# Shaping a nanobody against a CYTH domain protein

A surface that mixes small nonpolar side chains with hydroxyls, backbone groups and a few charges poses an awkward chemical problem. A binder must cover the nonpolar parts closely while giving partners to the polar groups it takes away from water. Here that surface belonged to a CYTH domain-containing protein from Actinomycetes, and the binder was a nanobody. All structures and outcomes were computed rather than measured, so each statement about binding is a prediction from a modeled interface.

Target sequence: MRPEKVEIKVTLADAHDPAAAARHVEKAIERLELQGGDPWTVVFCEDITDAAASTALLDIGVVLRVRGKTATAGDSTIKLRPSRWSQLDPEYFENVDADGDNVEDLKIEADWAGEKRSLAASMTVKWSDSRLATASADGRPVTELFSKKQLDFLATCSVGRVNLAAVSMLPPITATRFEEFTIDGLTSKVRGERWRVDGLDFLELSIVAKPKAAVAAQAALTAFMQQKQLPVDDSQVSKTRRVLEHLIAKSTI

Starting nanobody: QVQLQESGGGLVQAGGSLRVSCAASGRFSGYLSMAWFRQAPGKEREFLAAMNWDGKTKYGDSVRGRFTISRDYAKNSVDLQLDGLRPEDTAVYYCAATFLLFPVTKPEEYAYWGQGTQVTVSS

Backbone model:
Amino acid sequence: MRPEKVEIKVTLADAHDPAAAARHVEKAIERLELQGGDPWTVVFCEDITDAAASTALLDIGVVLRVRGKTATAGDSTIKLRPSRWSQLDPEYFENVDADGDNVEDLKIEADWAGEKRSLAASMTVKWSDSRLATASADGRPVTELFSKKQLDFLATCSVGRVNLAAVSMLPPITATRFEEFTIDGLTSKVRGERWRVDGLDFLELSIVAKPKAAVAAQAALTAFMQQKQLPVDDSQVSKTRRVLEHLIAKSTI
Amino acid sequence: QVQLQESGGGLVQAGGSLRVSCAASGRFSGYLSMAWFRQAPGKEREFLAAMNWDGKTKYGDSVRGRFTISRDYAKNSVDLQLDGLRPEDTAVYYCAATFLLFPVTKPEEYAYWGQGTQVTVSS
């Protein structure tokens, strides 16, 4: 599969002292002159029934994510990293499923962070109902967060078996999306996003570039962080994995 | 399964005080934003006060200065102290909760509801 776009991500390295995490991020926001801040609630769903495996779905490359700003504005995403590429159905590229949900085309995403290169298939549905609030009601299956097309994509294209009956919503994450800005030498805009949950505090800059421009864009974004004297996280652990492991470890069974 | 249980309602004379309490239980219930509403017969539910799990609060205009919301993190409960009660405060008081993080004032933003507790203020 050939992606049309590459998303390049650079994450601020953690504070030395965890107690200073918020101040560390706030200083970075100030130094980067990030403006605005549009808050969203982000919720992941994960299989938390296996005491020996803390991130069963993520371990086979499955990410189930719901985002909401209000009860009537948000989206849901199923991302497969990797995907069974040969099983992609042409129907997955239609904007609307049989139930009339506003389904965006399946996207083939290339994600770059440091030396890490990954390719994922993701399907997003935008919703105008109380899907996040409704799924918070007890006794409702997590599958109600996703469209029929999204669930078919998951069942057909995941490299591993997913037991949806074992999947639960995790605690909410506060995501703040800052106004986009430009940096010298690039036409693509840079976006900042902050995630906060239970003492974890992440700041990430990202840029979307065409494949031919991706190496130059990554170099420019990295140089921008260096110019601002901000440390860049070069760990192999994604922020998604860090957050999921943290939330699952703190969960009450 | 998240469950909300109200307590502390009852009969009180005008000018008196009551404390209503809402205990939350269930998976991840410590991450709930919680609110109090009330509903008098023939009226719509009225927002009284809310508190996010991080302690941020919001109050309805009609009760500002008389009602105080507080949270007991150890008991995972949210209390509303009702002071200076008047006969027009007579209503069923409802606890509500949601995983949305920002204080919200609209009933449709809340996924979980208690059964309510009656507060009656006599003249």

Residues are numbered sequentially along each chain, not by an antibody convention. Mutations were always in the nanobody, and target residues are identified as such. Each step was made from, and compared with, the best design so far, called the reference.

In the starting model, F28 of CDR1 lay against target I48, M169, L170, P171 and S251, while Y31 touched target P171 and hydrogen-bonded to target D198. CDR3 reached from the target's strands, at P39 and T174, to its helix at L132 through D138.

## Step 1: F28->Y + Y31->F + F102->N

Predicted binding was weaker. The variant could not be placed reliably on the target, so only the old contacts offered clues. A hydroxyl had been added at position 28, in largely nonpolar surroundings, and removed at position 31, where tyrosine had bonded to target D198. In CDR3, a polar amide replaced the ring that had covered target P39. Any of these could have been costly.

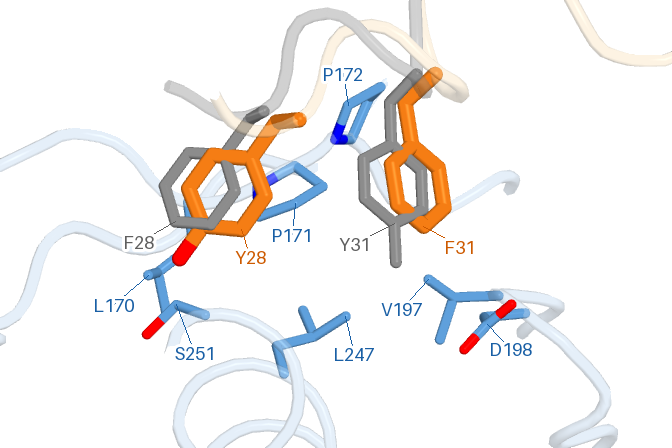
F28->Y + Y31->F near target L170, P171, D198 and S251, with old side chains in gray, new ones in orange and target residues in blue. Only one of the repeated predictions is pictured each time, with dashes for its possible hydrogen bonds; only those that persist from model to model count as bonds in the text.

## Step 2: F28->S + Y31->K

This pair came out behind in the prediction, and its position on the target was uncertain. Serine offered little to replace the ring against target M169, L170 and P171. Lysine could in principle have paired with target D198, but there was no dependable structure to support that idea.

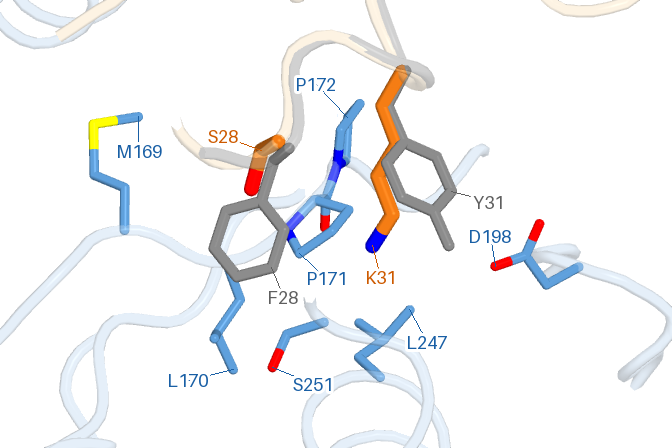
F28->S + Y31->K, laid onto the earlier design's pose, beside target M169, L170, P171 and D198.

## Step 3: Y31->F + F102->V

Computed binding went down, again without a trustworthy model of the complex. Phenylalanine could not make the side-chain hydrogen bond to target D198, and valine had less reach toward target P39. Both were plausible losses, and their effects could not be separated.

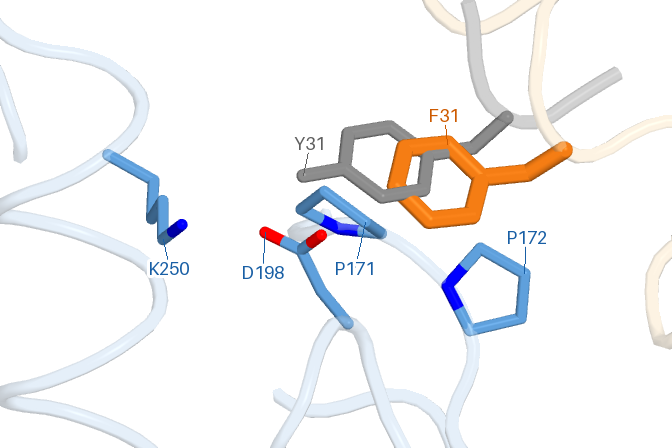
Y31->F with target P171, P172, D198 and K250.

## Step 4: F28->G + T98->V + L101->T

Predicted binding was far stronger, and this variant became the reference. In CDR3, L101 had rested on target P172 and T174. Threonine kept those contacts and added hydrogen bonds to target T41 through both its side chain and its backbone. A small hydroxyl-bearing residue appeared well suited to strands that displayed threonines of their own. V98 touched target A133, where T98 had made no lasting contact.

Glycine at position 28 gave up the broad aromatic contact and only grazed target S136. The nanobody shifted, bringing V2 to target A137, W53 to target P172 and F99 to target V43. Y31 lost target D198, and L100 left target L132. Removing the ring may have allowed a better overall seating, but no single mutation could be credited.

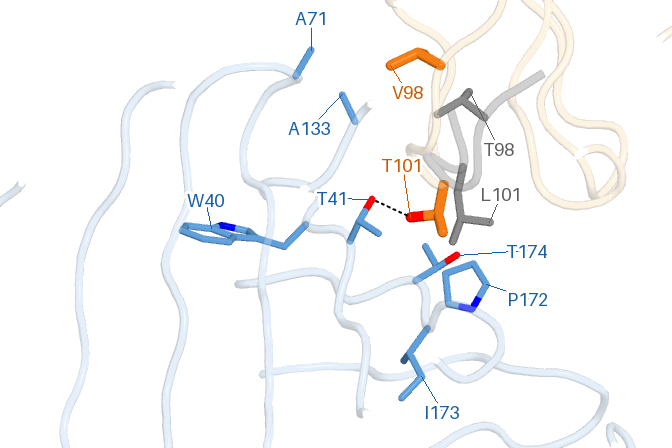
L101->T + T98->V among target T41, A133, P172 and T174.

## Step 5: Y31->I + F102->W

The variant fell far behind in the prediction and had no well-defined placement. In the reference, Y31 lay on target P171 and P172, and F102 on target P39 and W40. Flat aromatic faces often fit well against proline rings. Branched isoleucine may have lost that fit, or the larger tryptophan may have been hard to accommodate.

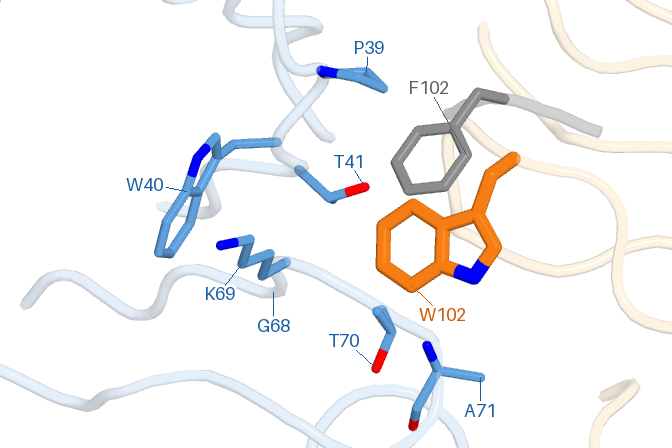
F102->W near target P39, W40, T41 and K69.

## Step 6: F99->L + Y112->D

These mutations weakened predicted binding. F99 had filled a mostly nonpolar patch formed by target V43, L132, A133, S136, M169 and P172, and its backbone had bonded to that of target A133. Leucine retained only target L132. Y112 had touched target T134 and A137 and bonded to the backbone of the former, whereas aspartate made no persistent contact.

As the nanobody moved, T101 gained a hydrogen bond to target T174, but V2 left target A137. The lost coverage probably outweighed the new bond.

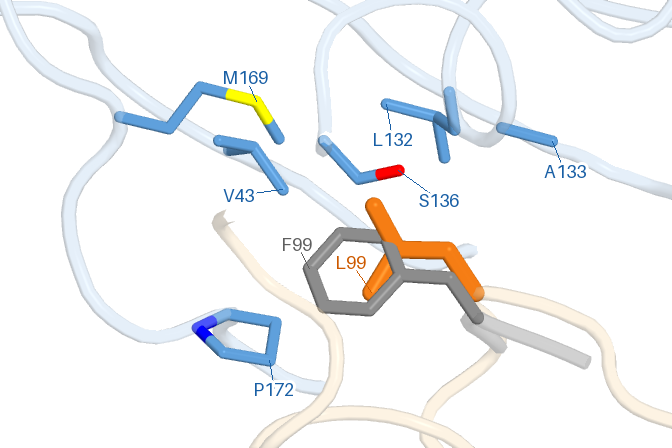
F99->L with target V43, L132, A133, S136, M169 and P172.

## Step 7: Y31->H + L100->F

Computed binding dropped. H31 stayed on target P171 and P172 and added a hydrogen bond to target D198. F100 kept target A71, left target T70 and reached target T41, L132 and A133.

The complex also rearranged. W53 moved from target P172 to target T174 and R196, F102 met target T70, V2 lost target A137, and F99 lost target L132. The larger ring at position 100 may have disturbed its neighbor F99, although the contacts gave no clear explanation.

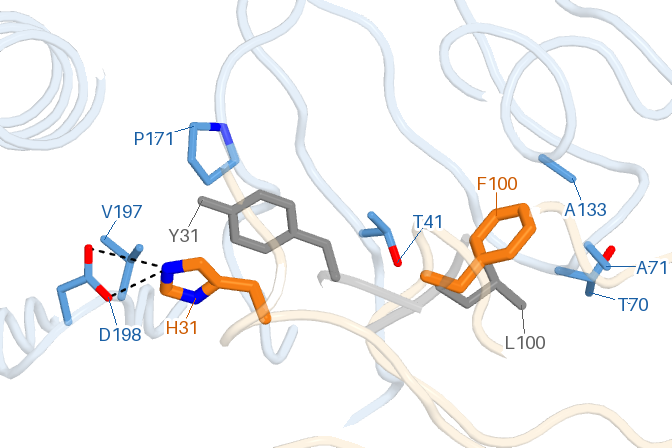
L100->F + Y31->H with target T41, A71, A133, P171 and D198.

## Step 8: L32->Y + W53->F

This variant came out ahead in the prediction and became the reference. L32 had made no regular contact with the target, but the longer tyrosine hydrogen-bonded to the backbone of target A135. In CDR2, phenylalanine only brushed target P172, on which tryptophan had rested.

Elsewhere, E109 gained a hydrogen bond to the backbone of target A71, and Y112 gained one to target D138. The added polar contacts were a likely source of the improvement, though neither mutation was tested alone.

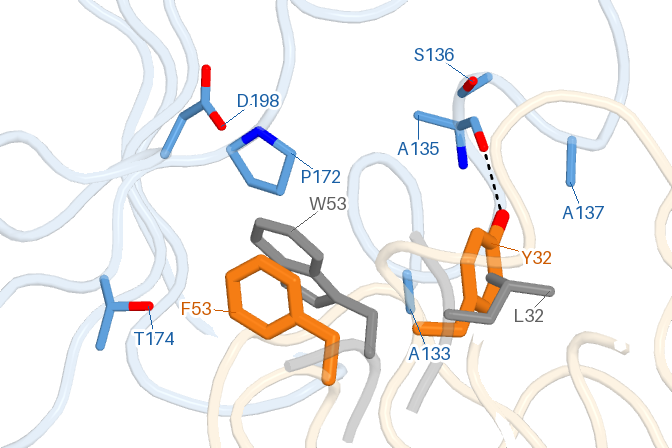
L32->Y + W53->F near target A135, S136, A137 and P172.

## Step 9: Y31->F + L100->F

Predicted binding was much weaker. F31 kept the contacts with target P171 and P172, while F100 added target L132 and A133 to the existing T70 and A71. The visible losses lay farther away: Q1 lost a backbone hydrogen bond with target A137, V2 lost its contact with the same residue, and Y112 no longer bonded to target D138.

As in step 7, phenylalanine at position 100 coincided with a looser hold on the end of the target helix. Both variants also changed Y31, so the cause remained open.

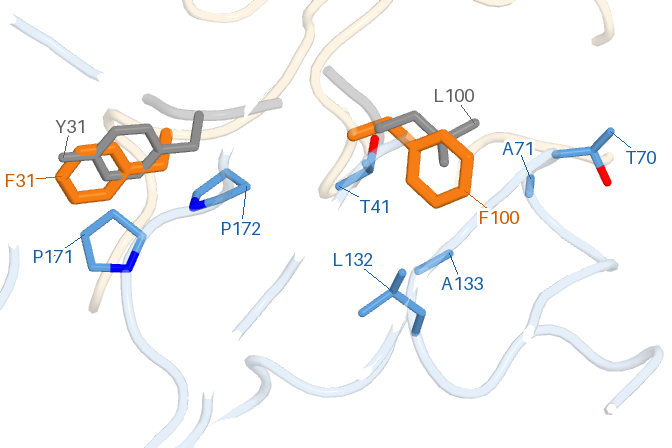
L100->F + Y31->F with target T70, A71, L132, A133, P171 and P172.

## Step 10: F53->W + A111->L

Computed binding went up, making this the new reference. The restored tryptophan lay against target V197 and D198 instead of its earlier partner, target P172. In CDR3, A111 had scarcely reached target A133 and T134, whereas leucine made firm contact with target A133. A longer nonpolar side chain plausibly closed the gap to that small helix residue.

R27 gained target G139, F99 gained target S136, and E109 shifted its packing from target A71 to T70. The improvement came despite L100 leaving target A71 and F99 losing its backbone bond to target A133.

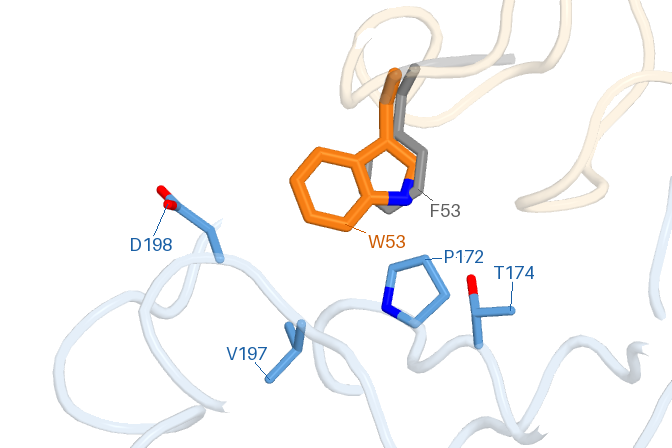
F53->W beside target P172, T174, V197 and D198.

## Step 11: G30->R + W53->F

Predicted binding was essentially unchanged, and the reference was kept. Position 30 of CDR1 stayed clear of the target as either glycine or arginine. F53 gave up target V197 and D198 for a faint contact with target P172. Unless the mutations offset each other, the choice of ring at position 53 mattered little, which pointed indirectly to L111 as the more useful change in step 10.

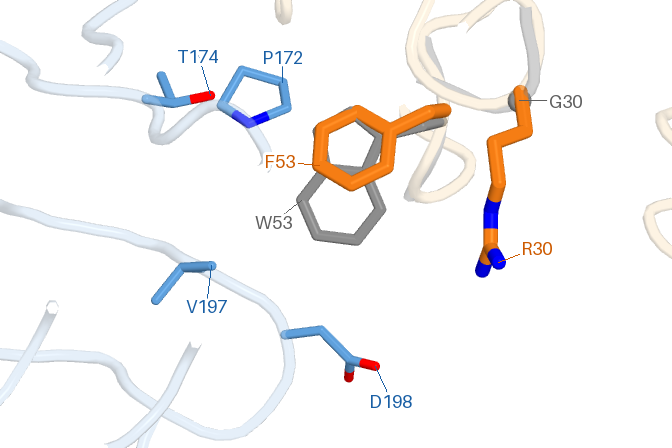
W53->F + G30->R in a view of target P172, T174, V197 and D198.

## Step 12: R27->T + F99->H

Computed binding fell sharply. The long R27 side chain had lain along target S136, A137 and G139, and threonine kept none of these contacts. H99 touched target A71, L132 and A133 but lost target V43, S136, M169 and P172. Together with step 6, this suggested that the patch needed a side chain both large and nonpolar, although the loss of R27 could also have contributed.

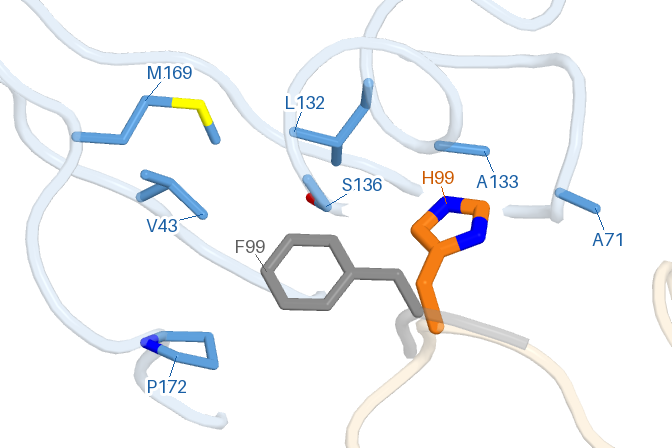
F99->H among target V43, A71, L132, A133, M169 and P172.

## Step 13: Y32->S + D54->Y + F102->L

The prediction put this variant far behind, and it yielded no reliable arrangement of the complex. In the reference, Y32 only skimmed target A133, S136 and A137. D54 of CDR2 formed a salt bridge with target R196, which neutral tyrosine could not reproduce, and F102 covered target P39 and W40. Losing the charge pair or the aromatic face seemed the likelier cause, but this was an inference from the old contacts alone.

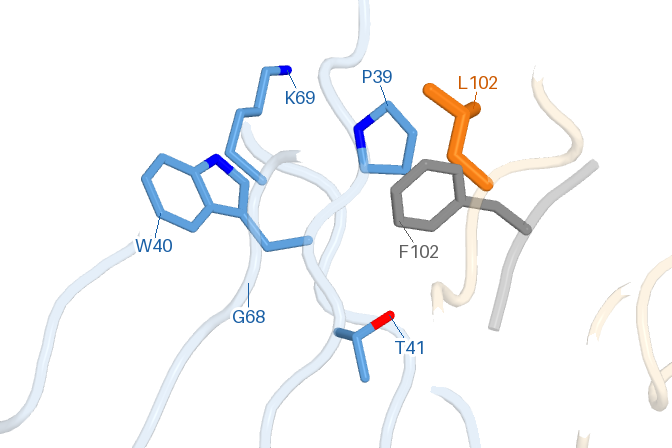
F102->L, laid onto the earlier design's pose, near target P39, W40 and T41.

## Step 14: T101->N + L111->A

Predicted binding weakened greatly. T101 had bonded to target T41 and T174 through both backbone and side chain. Asparagine retained only the backbone bond to target T41 and a contact with target T174, so polarity alone did not preserve the network. Alanine at position 111 again hardly reached target A133.

The nanobody shifted, and R27 lost target S136, A137 and G139. New contacts from V98 to target A133 and from L100 to target A71 and L132 evidently did not compensate.

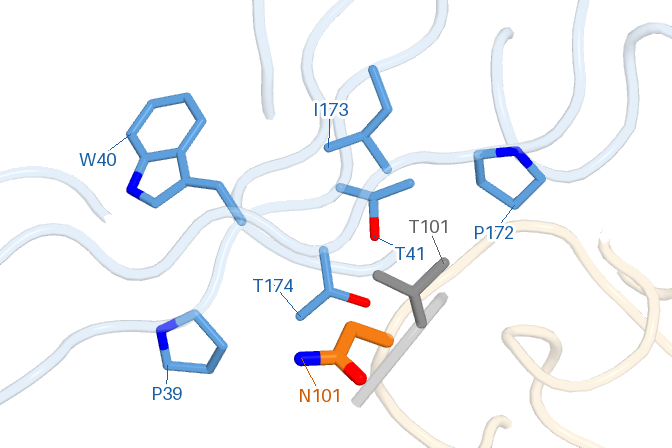
T101->N with target T41, P172, I173 and T174.

## Step 15: T101->V + Y112->F

Computed binding went down steeply. Valine, nearly the same shape as threonine, touched target T41, P172 and T174, but of the hydrogen bonds it kept only the backbone bond to target T41. F112 rested on target A137 just as tyrosine had. Elsewhere, R27 lost target S136 and A137, and E109 lost its bond to the backbone of target A71.

Each mutation removed a hydroxyl, but only the one at position 101 had been bonded to the target in this reference. It was therefore the likelier loss.

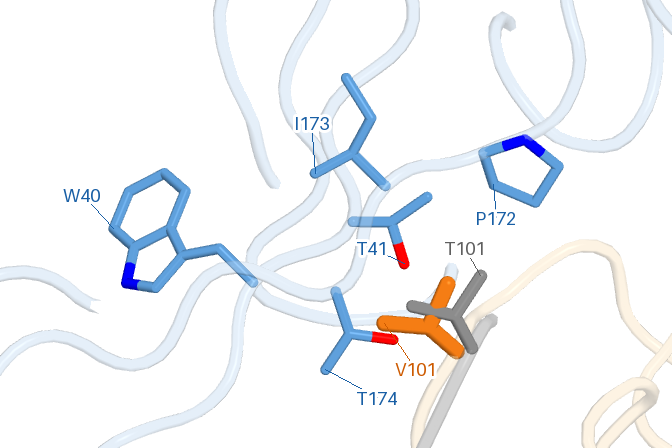
T101->V with target T41, P172, I173 and T174.

## The resulting design

The best design was the reference from step 10, carrying F28->G + L32->Y + T98->V + L101->T + A111->L, with position 53 back to tryptophan. Its interface was modeled with confidence, and its predicted binding was far stronger than that of the starting nanobody.

Final nanobody: QVQLQESGGGLVQAGGSLRVSCAASGRGSGYYSMAWFRQAPGKEREFLAAMNWDGKTKYGDSVRGRFTISRDYAKNSVDLQLDGLRPEDTAVYYCAAVFLTFPVTKPEEYLYWGQGTQVTVSS

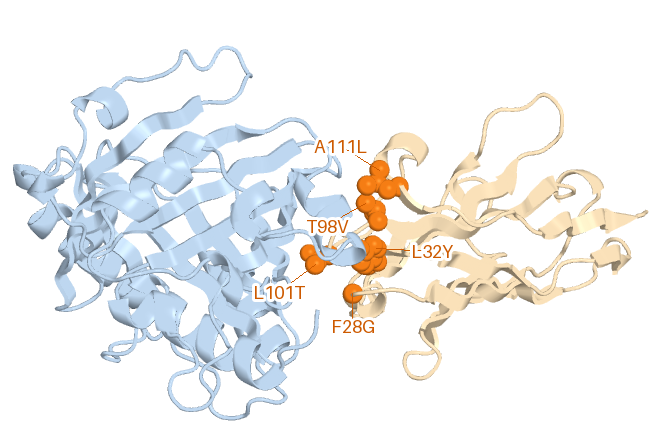
The whole final complex, with the target in pale blue, the nanobody in pale orange and the side chains that differ from the start as orange spheres.

## What the predictions favored at this site

The predictions favored a CDR3 that combined nonpolar coverage with well-placed hydrogen bonds. Its core was phenylalanine at position 99, filling the patch around target V43, L132, M169 and P172, and threonine at 101, bonding to target T41 and T174. Phenylalanine at 102 covered target P39 and W40, leucine at 111 reached target A133, and E109 bonded to the backbone of target A71.

Around this core, the favored design kept tyrosine at 31 on target P171 and P172, an acidic residue at 54 opposite target R196, and the long R27 side chain and aromatic Y112 against the helix end near target A137. Position 28 needed no side chain in this arrangement, and position 53 appeared to accept either tryptophan or phenylalanine.

The changes to avoid were a smaller or more polar residue at 99, asparagine or valine at 101, phenylalanine at 100, and the tested replacements of Y31 and F102. Every mutation was made alongside others, so these preferences were inferred from combinations. Across them, a new local contact seldom helped the prediction when established contacts were lost elsewhere, unless the whole nanobody found a better fit.